A minibinder against a Maritimibacter MazF family regulator

The starting design is a 64-residue minibinder that lays its third strand alongside a strand of its target, a MazF family transcriptional regulator from Maritimibacter sp. All structures and binding outcomes here are computed predictions, not measurements.

Target sequence: MFDHTTTEKRPWAHEIGPGDVVLFAYPVADPESGARPKYRPCLVIEAEETAMGKRVVLAYGTSVPAKGPQGYTIAVRSATDLLVAGLEKPTRFDAGRLMSVSVHSSKFGIRDRATPVIGHLSSAALVRMNRVRARLHAEADMASERRRERATRSRFTVERRVRKQLVPHI

Starting design: MTYEELLERFKEYFPNDEIEISIGRGLPVVRIVDDPNDPIDLEFQSFDDAYDFLEENRDYFLRR

Computed backbone of the complex, before any changes:
């Protein structure tokens, strides 16, 4: 039985939003221990209110050099930007692989400060994040249109009789 | 890579978890439920990207 009278001890949950850097356990287990994954810095890309409560969309952070295309990465490198972000070493956030989680998730890494938030992006890095977000949204719109086109195309053997409803587009 | 192929691959790596694959905002979303009170939704750029994610992390997943 869960106890909803004690679930409110997360004042940071109302404040967490785009550009914040938080500690979160990525679902990859620690290979040396076989235990749950270690906490890693993740970038909050979006915050959403849903019927089931507030959720955040996180981008995984890593200091390992990227393999392959890097069009969705947000890099934090300068000493000033690292300090503001709460990072100890150059880090890139891969916004091509996103995690949507509840702000009540038990997987947030909370330290002595009782918050998983360790920093936030500088203004320059926020501009880069917003450019990546816009690109991802545009690509999602294109993928959604392509899926709708396939569904329409699968009815083509019938559409000659309803051609007035299918207008050539795009 | 098809929906069925990807689902089978995710179930191979997470055999004790509930796996759901859907389309969110035009992109594939894989839901992994290892704790019923704390599901995680993973969004990828394509089914092929999701498969690459599994292969890049295969040594970590097989310990579950």
């Amino acid at each position: 039985m869960f106890d909803h009278t004690t679930t409110e001890k997360r004042p940071w949950a109302h404040e967490i939003g785009p550009g914040d850097v938080v500690l979160f356990a990525y679902p990859v287990a620690d290979p040396e221990s076989g235990a749950r994954p270690k906490y890693r810095p993740c970038l909050v890309i979006e915050a959403e209110e849903t019927a089931m409560g507030k959720r955040v969309v996180l981008a995984y952070g890593t200091s390992v050099p990227a393999k392959g295309p890097q069009g969705y990465t947000i890099a934090v490198r300068s000493a000033t930007d690292l300090l503001v972000a709460g990072l100890e070493k150059p880090t890139r956030f891969d916004a091509g692989r996103l995690m949507s989680v509840s702000v009540h998730s038990s997987k947030f890494g909370i330290r002595d400060r009782a918050t998983p938030v360790i920093g936030h992006l500088s203004s320059a890095a926020l501009v880069r994040m917003n450019r990546v977000r816009a690109r991802l949204h545009a690509e999602a719109d294109m993928a959604s249109e392509r899926r709708r086109e396939r569904a329409t195309r699968s009815r083509f053997t019938v559409e000659r009789r309803v051609r007035k409803q299918l207008v050539p587009h795009i | 890579m098809t929906y069925e192929e990807l689902l089978e691959r995710f179930k191979e790596y997470f055999p004790n978890d509930e796996i759901e694959i859907s389309i969110g905002r035009g992109l594939p979303v894989v839901r992994i439920v290892d704790d019923p009170n704390d599901p995680i939704d993973l969004e990828f750029q394509s089914f092929d990207d999701a498969y690459d994610f599994l292969e890049e992390n295969r040594d970590y997943f097989l310990r579950r």

Binder Asp41 and Glu43 make backbone hydrogen bonds with target Ser100 and Leu98. Before this strand, binder Asp34 and Asp38 form salt bridges with target Lys107. After it, the second helix sets Asp49 and Glu56 against target Arg97, and Phe53 and Phe61 against the target loop bearing Tyr26 and Val28. All substitutions are in the binder.

In round 1, p.Ile23Leu with p.Phe61Gly is predicted to make the binder neither tighter nor looser. The pose shifts, Leu23 grazes target Arg147, and glycine gives up the ring's contact with target Val28. Neither is kept, since only improvements carry forward.

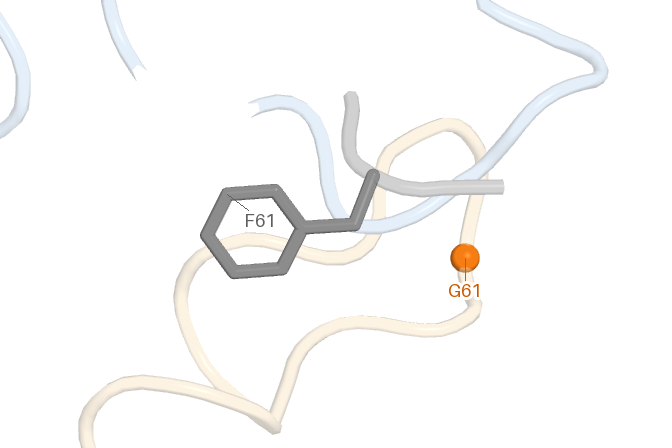
The p.Phe61Gly site, old binder overlaid on the new pose, with old in gray, new in orange and no target residue (blue elsewhere) near enough to draw. These views use one predicted model apiece and draw its polar contacts as dashes; a bond that most other predictions lack is treated as absent in the text.

Given p.Arg25Met in round 2, the model expects unaltered binding. Either side chain only skims the target helix around Ala140 from this loop position.

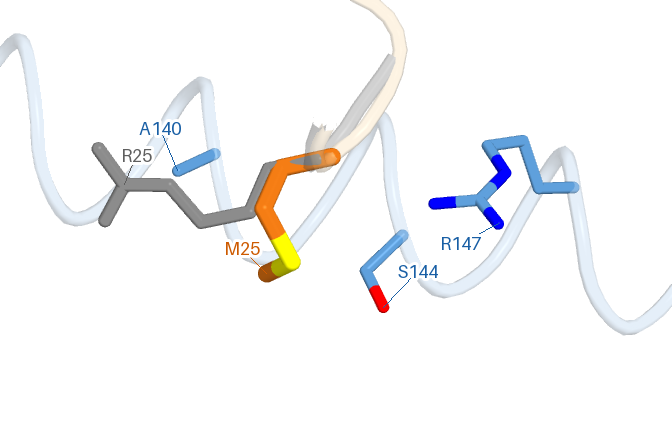
Overlay of p.Arg25Met with target Ala140, Ser144 and Arg147.

Round 3's variant, p.Ile23Glu with p.Glu43Gln, is predicted to bind more strongly, and it becomes the running best. Glu23 lightly contacts target Arg147, Leu166 and Val167, Gln43 retains the backbone pairing, and binder Arg25 settles against target Ala140. An acid near an arginine may help, but the two substitutions' effects cannot be separated.

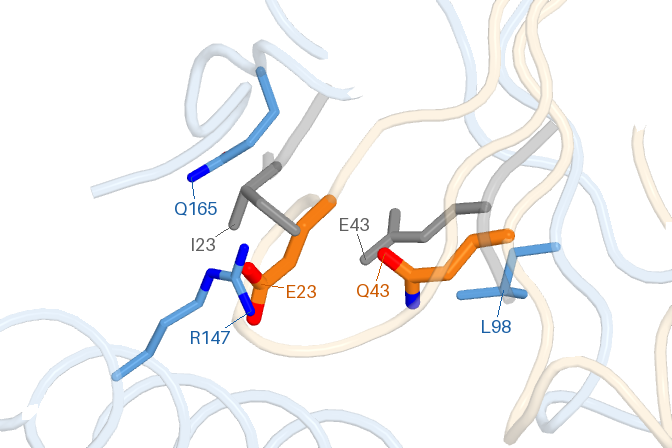
Substitutions p.Glu43Gln and p.Ile23Glu with target Leu98, Arg147 and Gln165.

Round 4's set, p.Tyr3Val with p.Phe53Leu, is predicted to underperform the running best. Position 3 has no steady target contact either way. Leu53 still meets target Arg97 but loses target Tyr26, so the smaller, nonaromatic side chain may fill this site less well.

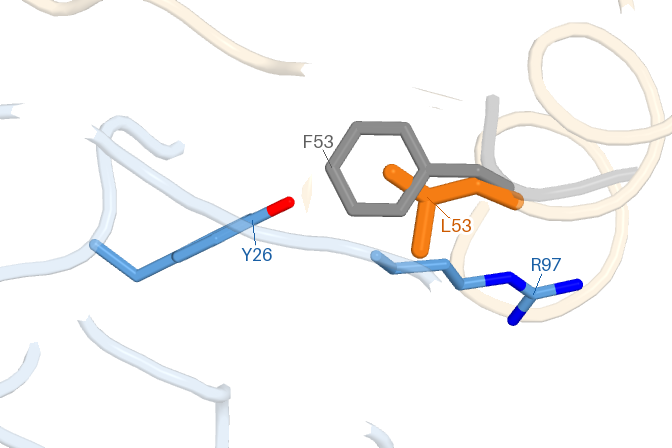
Substitution p.Phe53Leu with target Tyr26 and Arg97.

Introducing p.Tyr3Arg in round 5 is expected to leave binding intact. This first-helix position remains outside the interface. Elsewhere, binder Arg63 gains a hydrogen bond to the backbone of target Arg36, while binder Ile40 leaves target Pro27.

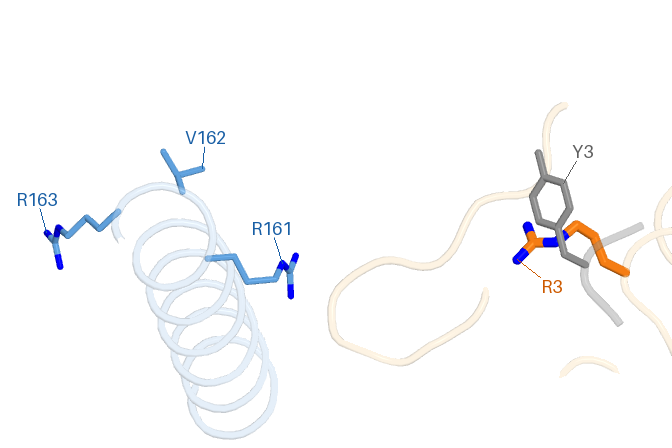
Substitution p.Tyr3Arg with target Arg161, Val162 and Arg163.

Under p.Asp38Ser in round 6, predicted affinity holds steady. The loop aspartate hydrogen-bonds to target Ser105 and pairs with target Lys107, whereas serine only brushes the surface. Such polar contacts compete with water, which may explain why they are dispensable.

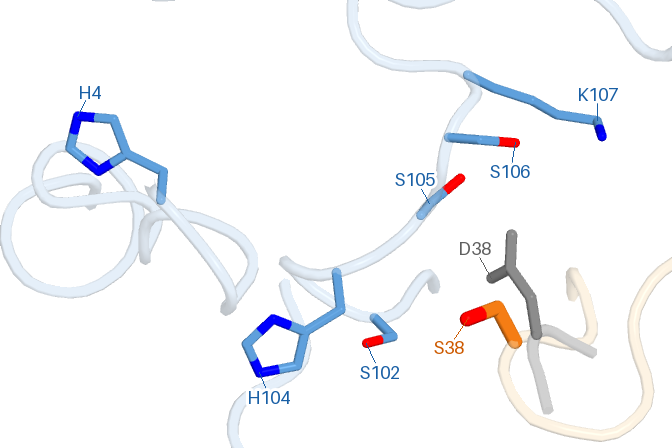
Substitution p.Asp38Ser with target Ser102, His104, Ser105 and Lys107.

In round 7, p.Asp34Glu is expected to leave the binder about as tight as the running best. The pose shifts, but the longer acid preserves this loop's salt bridge to target Lys107.

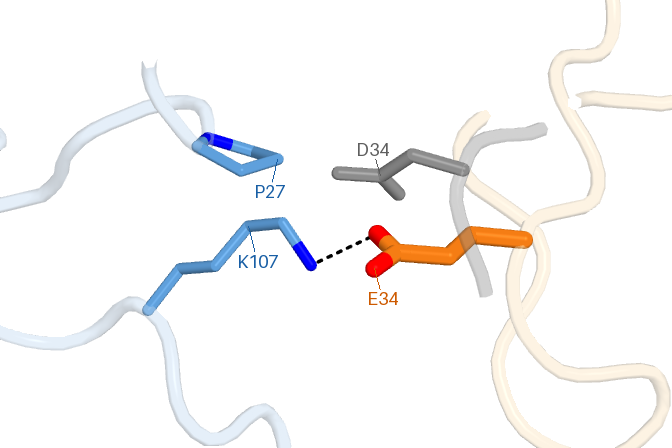
Substitution p.Asp34Glu with target Pro27 and Lys107.

Given p.Asp34Gly and p.Asn57Arg in round 8, the model expects little change in binding. Glycine forfeits the bridge to target Lys107. In a shifted pose, Arg57 reaches from the second helix to target Val28 and Pro31 and hydrogen-bonds to the backbone of target Ala29, but sits near the like charge of target Arg97. Gains and losses may cancel.

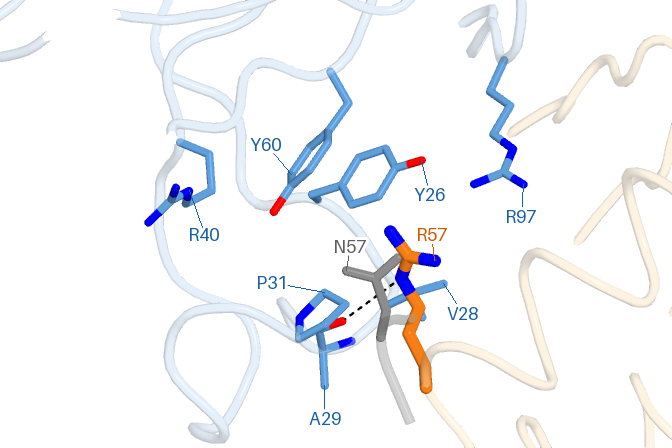
Substitution p.Asn57Arg with target Val28, Ala29, Pro31 and Arg97.

Round 9's variant, p.Gly24Trp with p.Pro36Phe, is expected to bind more weakly. Neither position holds the target before or after, so direct contacts do not explain this. Replacing glycine and proline may disturb the binder's backbone: the pose moves, and binder Tyr60 loses target Tyr26.

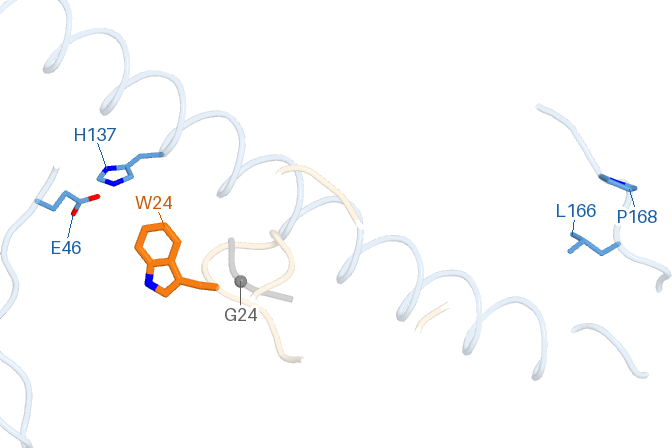
Substitution p.Gly24Trp with target Glu46, His137, Leu166 and Pro168.

Round 10's substitution, p.Ile40Tyr, is predicted to outperform the running best and is carried forward. On the pairing strand, tyrosine keeps isoleucine's contacts with target Pro27, Met99 and Lys107 but drops target Val101. The pose adjusts, with binder Asp38 gaining hydrogen bonds to target Ser106 and binder Phe53 and Tyr60 leaving target Tyr26. A broad ring plausibly suits the proline and methionine surface better than a branched chain does.

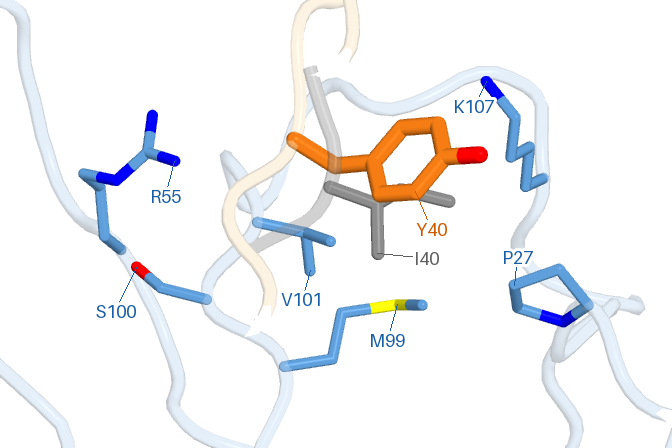
Substitution p.Ile40Tyr with target Pro27, Met99, Val101 and Lys107.

Introducing p.Glu4Asp in round 11 is expected to preserve binding. The charge stays the same, and neither acid engages the target from the first helix.

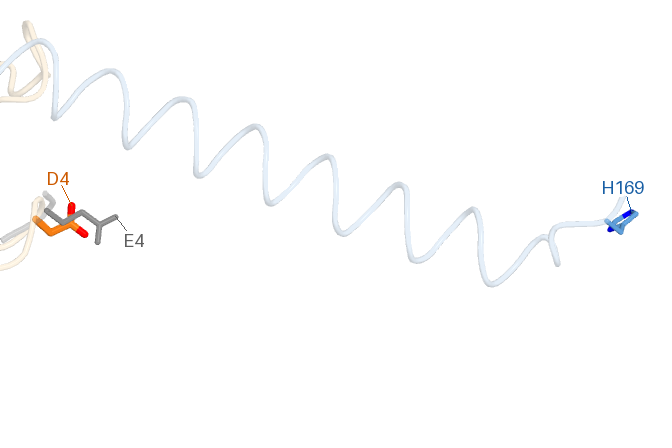
Substitution p.Glu4Asp with target His169.

Under p.Phe47Ala in round 12, computed affinity stays level. This second-helix position makes no lasting target contact with or without its ring. Losses elsewhere, between binder Gln45 and the backbone of target Gly96 and between binder Tyr60 and target Arg36, appear tolerable.

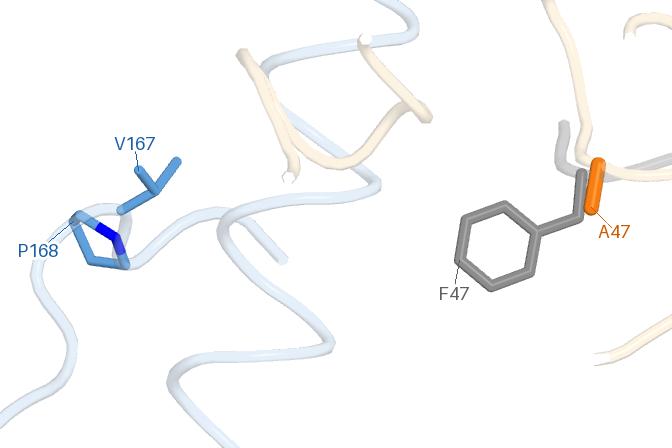
Substitution p.Phe47Ala with target Val167 and Pro168.

In round 13, p.Leu42Tyr with p.Phe53Trp is predicted to make a far looser binder. On the pairing strand, Tyr42 adds target Tyr26 and Pro27 to leucine's contact with target Met99, while Trp53 keeps target Arg97 but loses target Val28. Two enlarged side chains may crowd the same target loop, though either could be responsible.

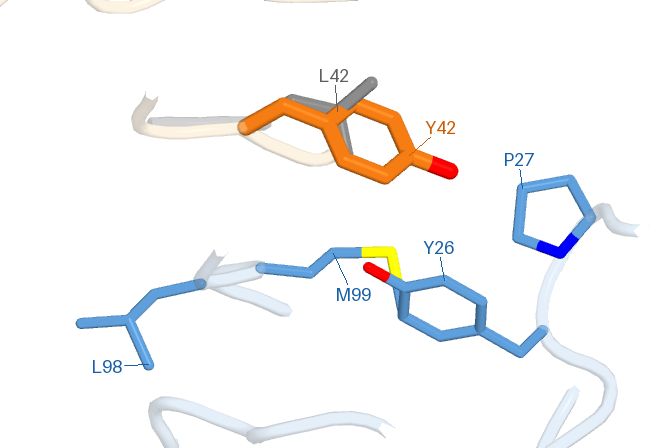
Substitution p.Leu42Tyr with target Tyr26, Pro27, Leu98 and Met99.

Given p.Asp41Ser and p.Tyr60Met in round 14, the model expects diminished binding. Ser41 keeps the backbone bond to target Ser100 but loses the salt bridge to target Arg55. On the second helix, Tyr60 covers target Val28, Ala29, Ala35 and Arg36, whereas methionine, in a shifted pose, meets only target Tyr26. Losing that broad coverage is a plausible cost.

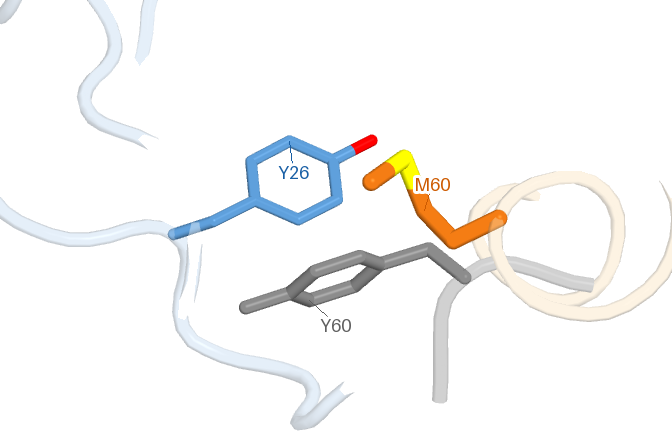
Overlay of p.Tyr60Met with target Tyr26.

Round 15's variant, p.Leu27Lys with p.Asp41Ser, is expected to bind more strongly, and both substitutions are kept. On the second strand, where leucine has no steady partner, Lys27 forms a salt bridge with target Glu139. Ser41 again gives up target Arg55, but binder Arg31 also no longer sits near that like charge. The new bridge may drive the gain, although it is not tested alone. Because Ser41 is tolerated here, Met60 is the likelier liability in round 14.

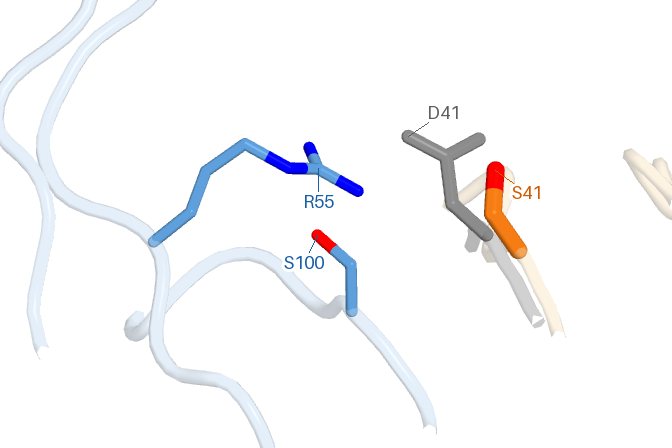
Substitution p.Asp41Ser with target Arg55 and Ser100.

Round 16's set, p.Tyr40Leu with p.Asp49Ser, is predicted to fall short of the running best. Leu40 retains target Pro27 but trades target Met99 for target Phe24 and Lys107, and Ser49 reduces a salt bridge with target Arg97 to a glancing contact. The missing ring, the missing charge or both could account for the drop.

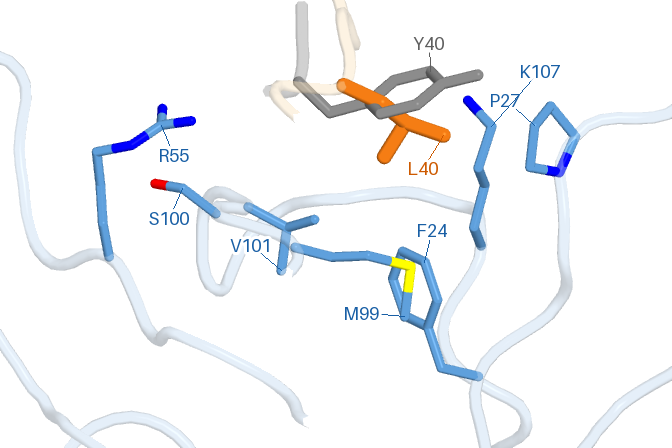
Substitution p.Tyr40Leu with target Phe24, Pro27, Met99 and Lys107.

Introducing p.Gln45Asp and p.Tyr60Trp in round 17 is expected to lower binding. In the loop after the pairing strand, Gln45 rests against and hydrogen-bonds to target Tyr72 and Gly96, whereas the shorter aspartate makes only a backbone bond to that glycine. Trp60 keeps target Ala29 but loses target Val28 and Pro37, suggesting that a larger ring need not fit better.

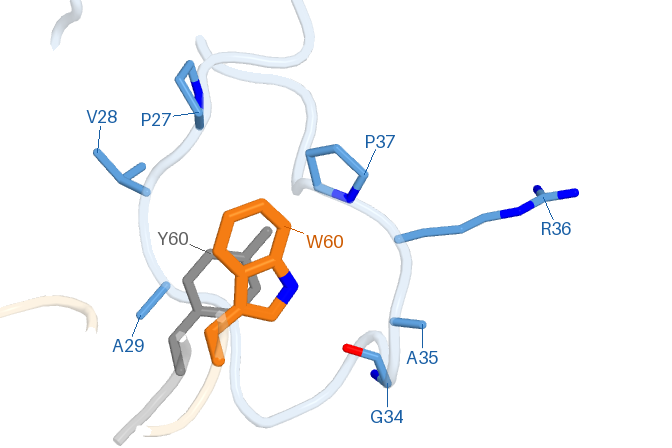
Substitution p.Tyr60Trp with target Val28, Ala29 and Pro37.

Under p.Tyr40Glu and p.Tyr60Ala in round 18, predicted affinity goes down sharply. Glu40 abandons target Pro27 and Met99 for a salt bridge with target Lys107, while binder Asp38 loses its own bridge to that lysine. Ala60 has no steady contact, and the pose shifts. An exchanged salt bridge seems unable to make up for removing both rings.

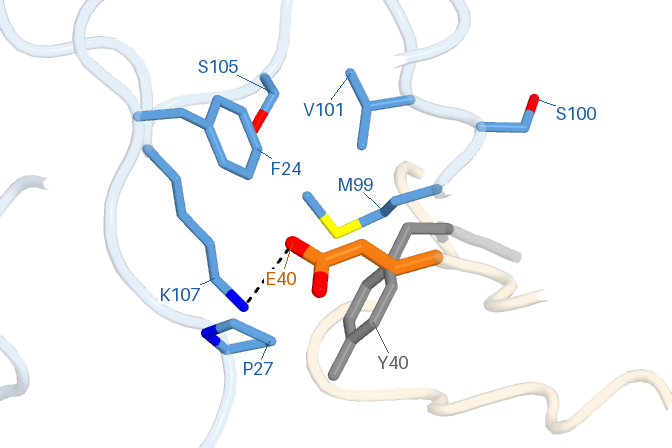
Substitution p.Tyr40Glu with target Pro27, Met99 and Lys107.

The overall best is the round 15 design, carrying p.Ile23Glu, p.Leu27Lys, p.Ile40Tyr, p.Asp41Ser and p.Glu43Gln. It is predicted to bind far better than the start, and its interface is modeled with confidence.

Final design: MTYEELLERFKEYFPNDEIEISEGRGKPVVRIVDDPNDPYSLQFQSFDDAYDFLEENRDYFLRR

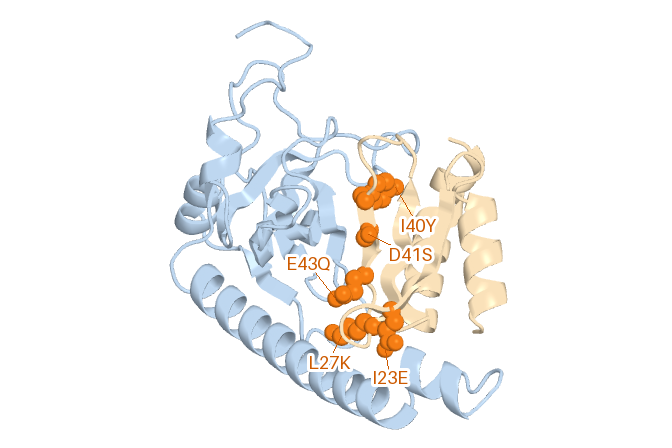
The final complex, with the target pale blue, the binder pale orange and side chains that differ from the start as orange spheres.

The predictions favor a binder strand that pairs with target Ser100 and Leu98 through the backbone at positions 41 and 43, where neutral polar side chains suffice. The clearest single gain is binder Tyr40 against target Pro27 and Met99. Paired substitutions suggest keeping binder Leu42 on target Met99, binder Gln45 on target Tyr72, and an acid at position 49 beside target Arg97. They also suggest keeping the rings of binder Phe53 and Tyr60 over the target loop around Val28. At the edge, the favored design matches charges, with binder Lys27 on target Glu139 and binder Arg25 on target Glu48.

The predictions tolerate the substitutions tried at binder positions 4, 25, 34, 38 and 47. They disfavor removing the rings at 40 and 60, enlarging 42 and 53 together, and replacing both Gly24 and Pro36 with bulky aromatics.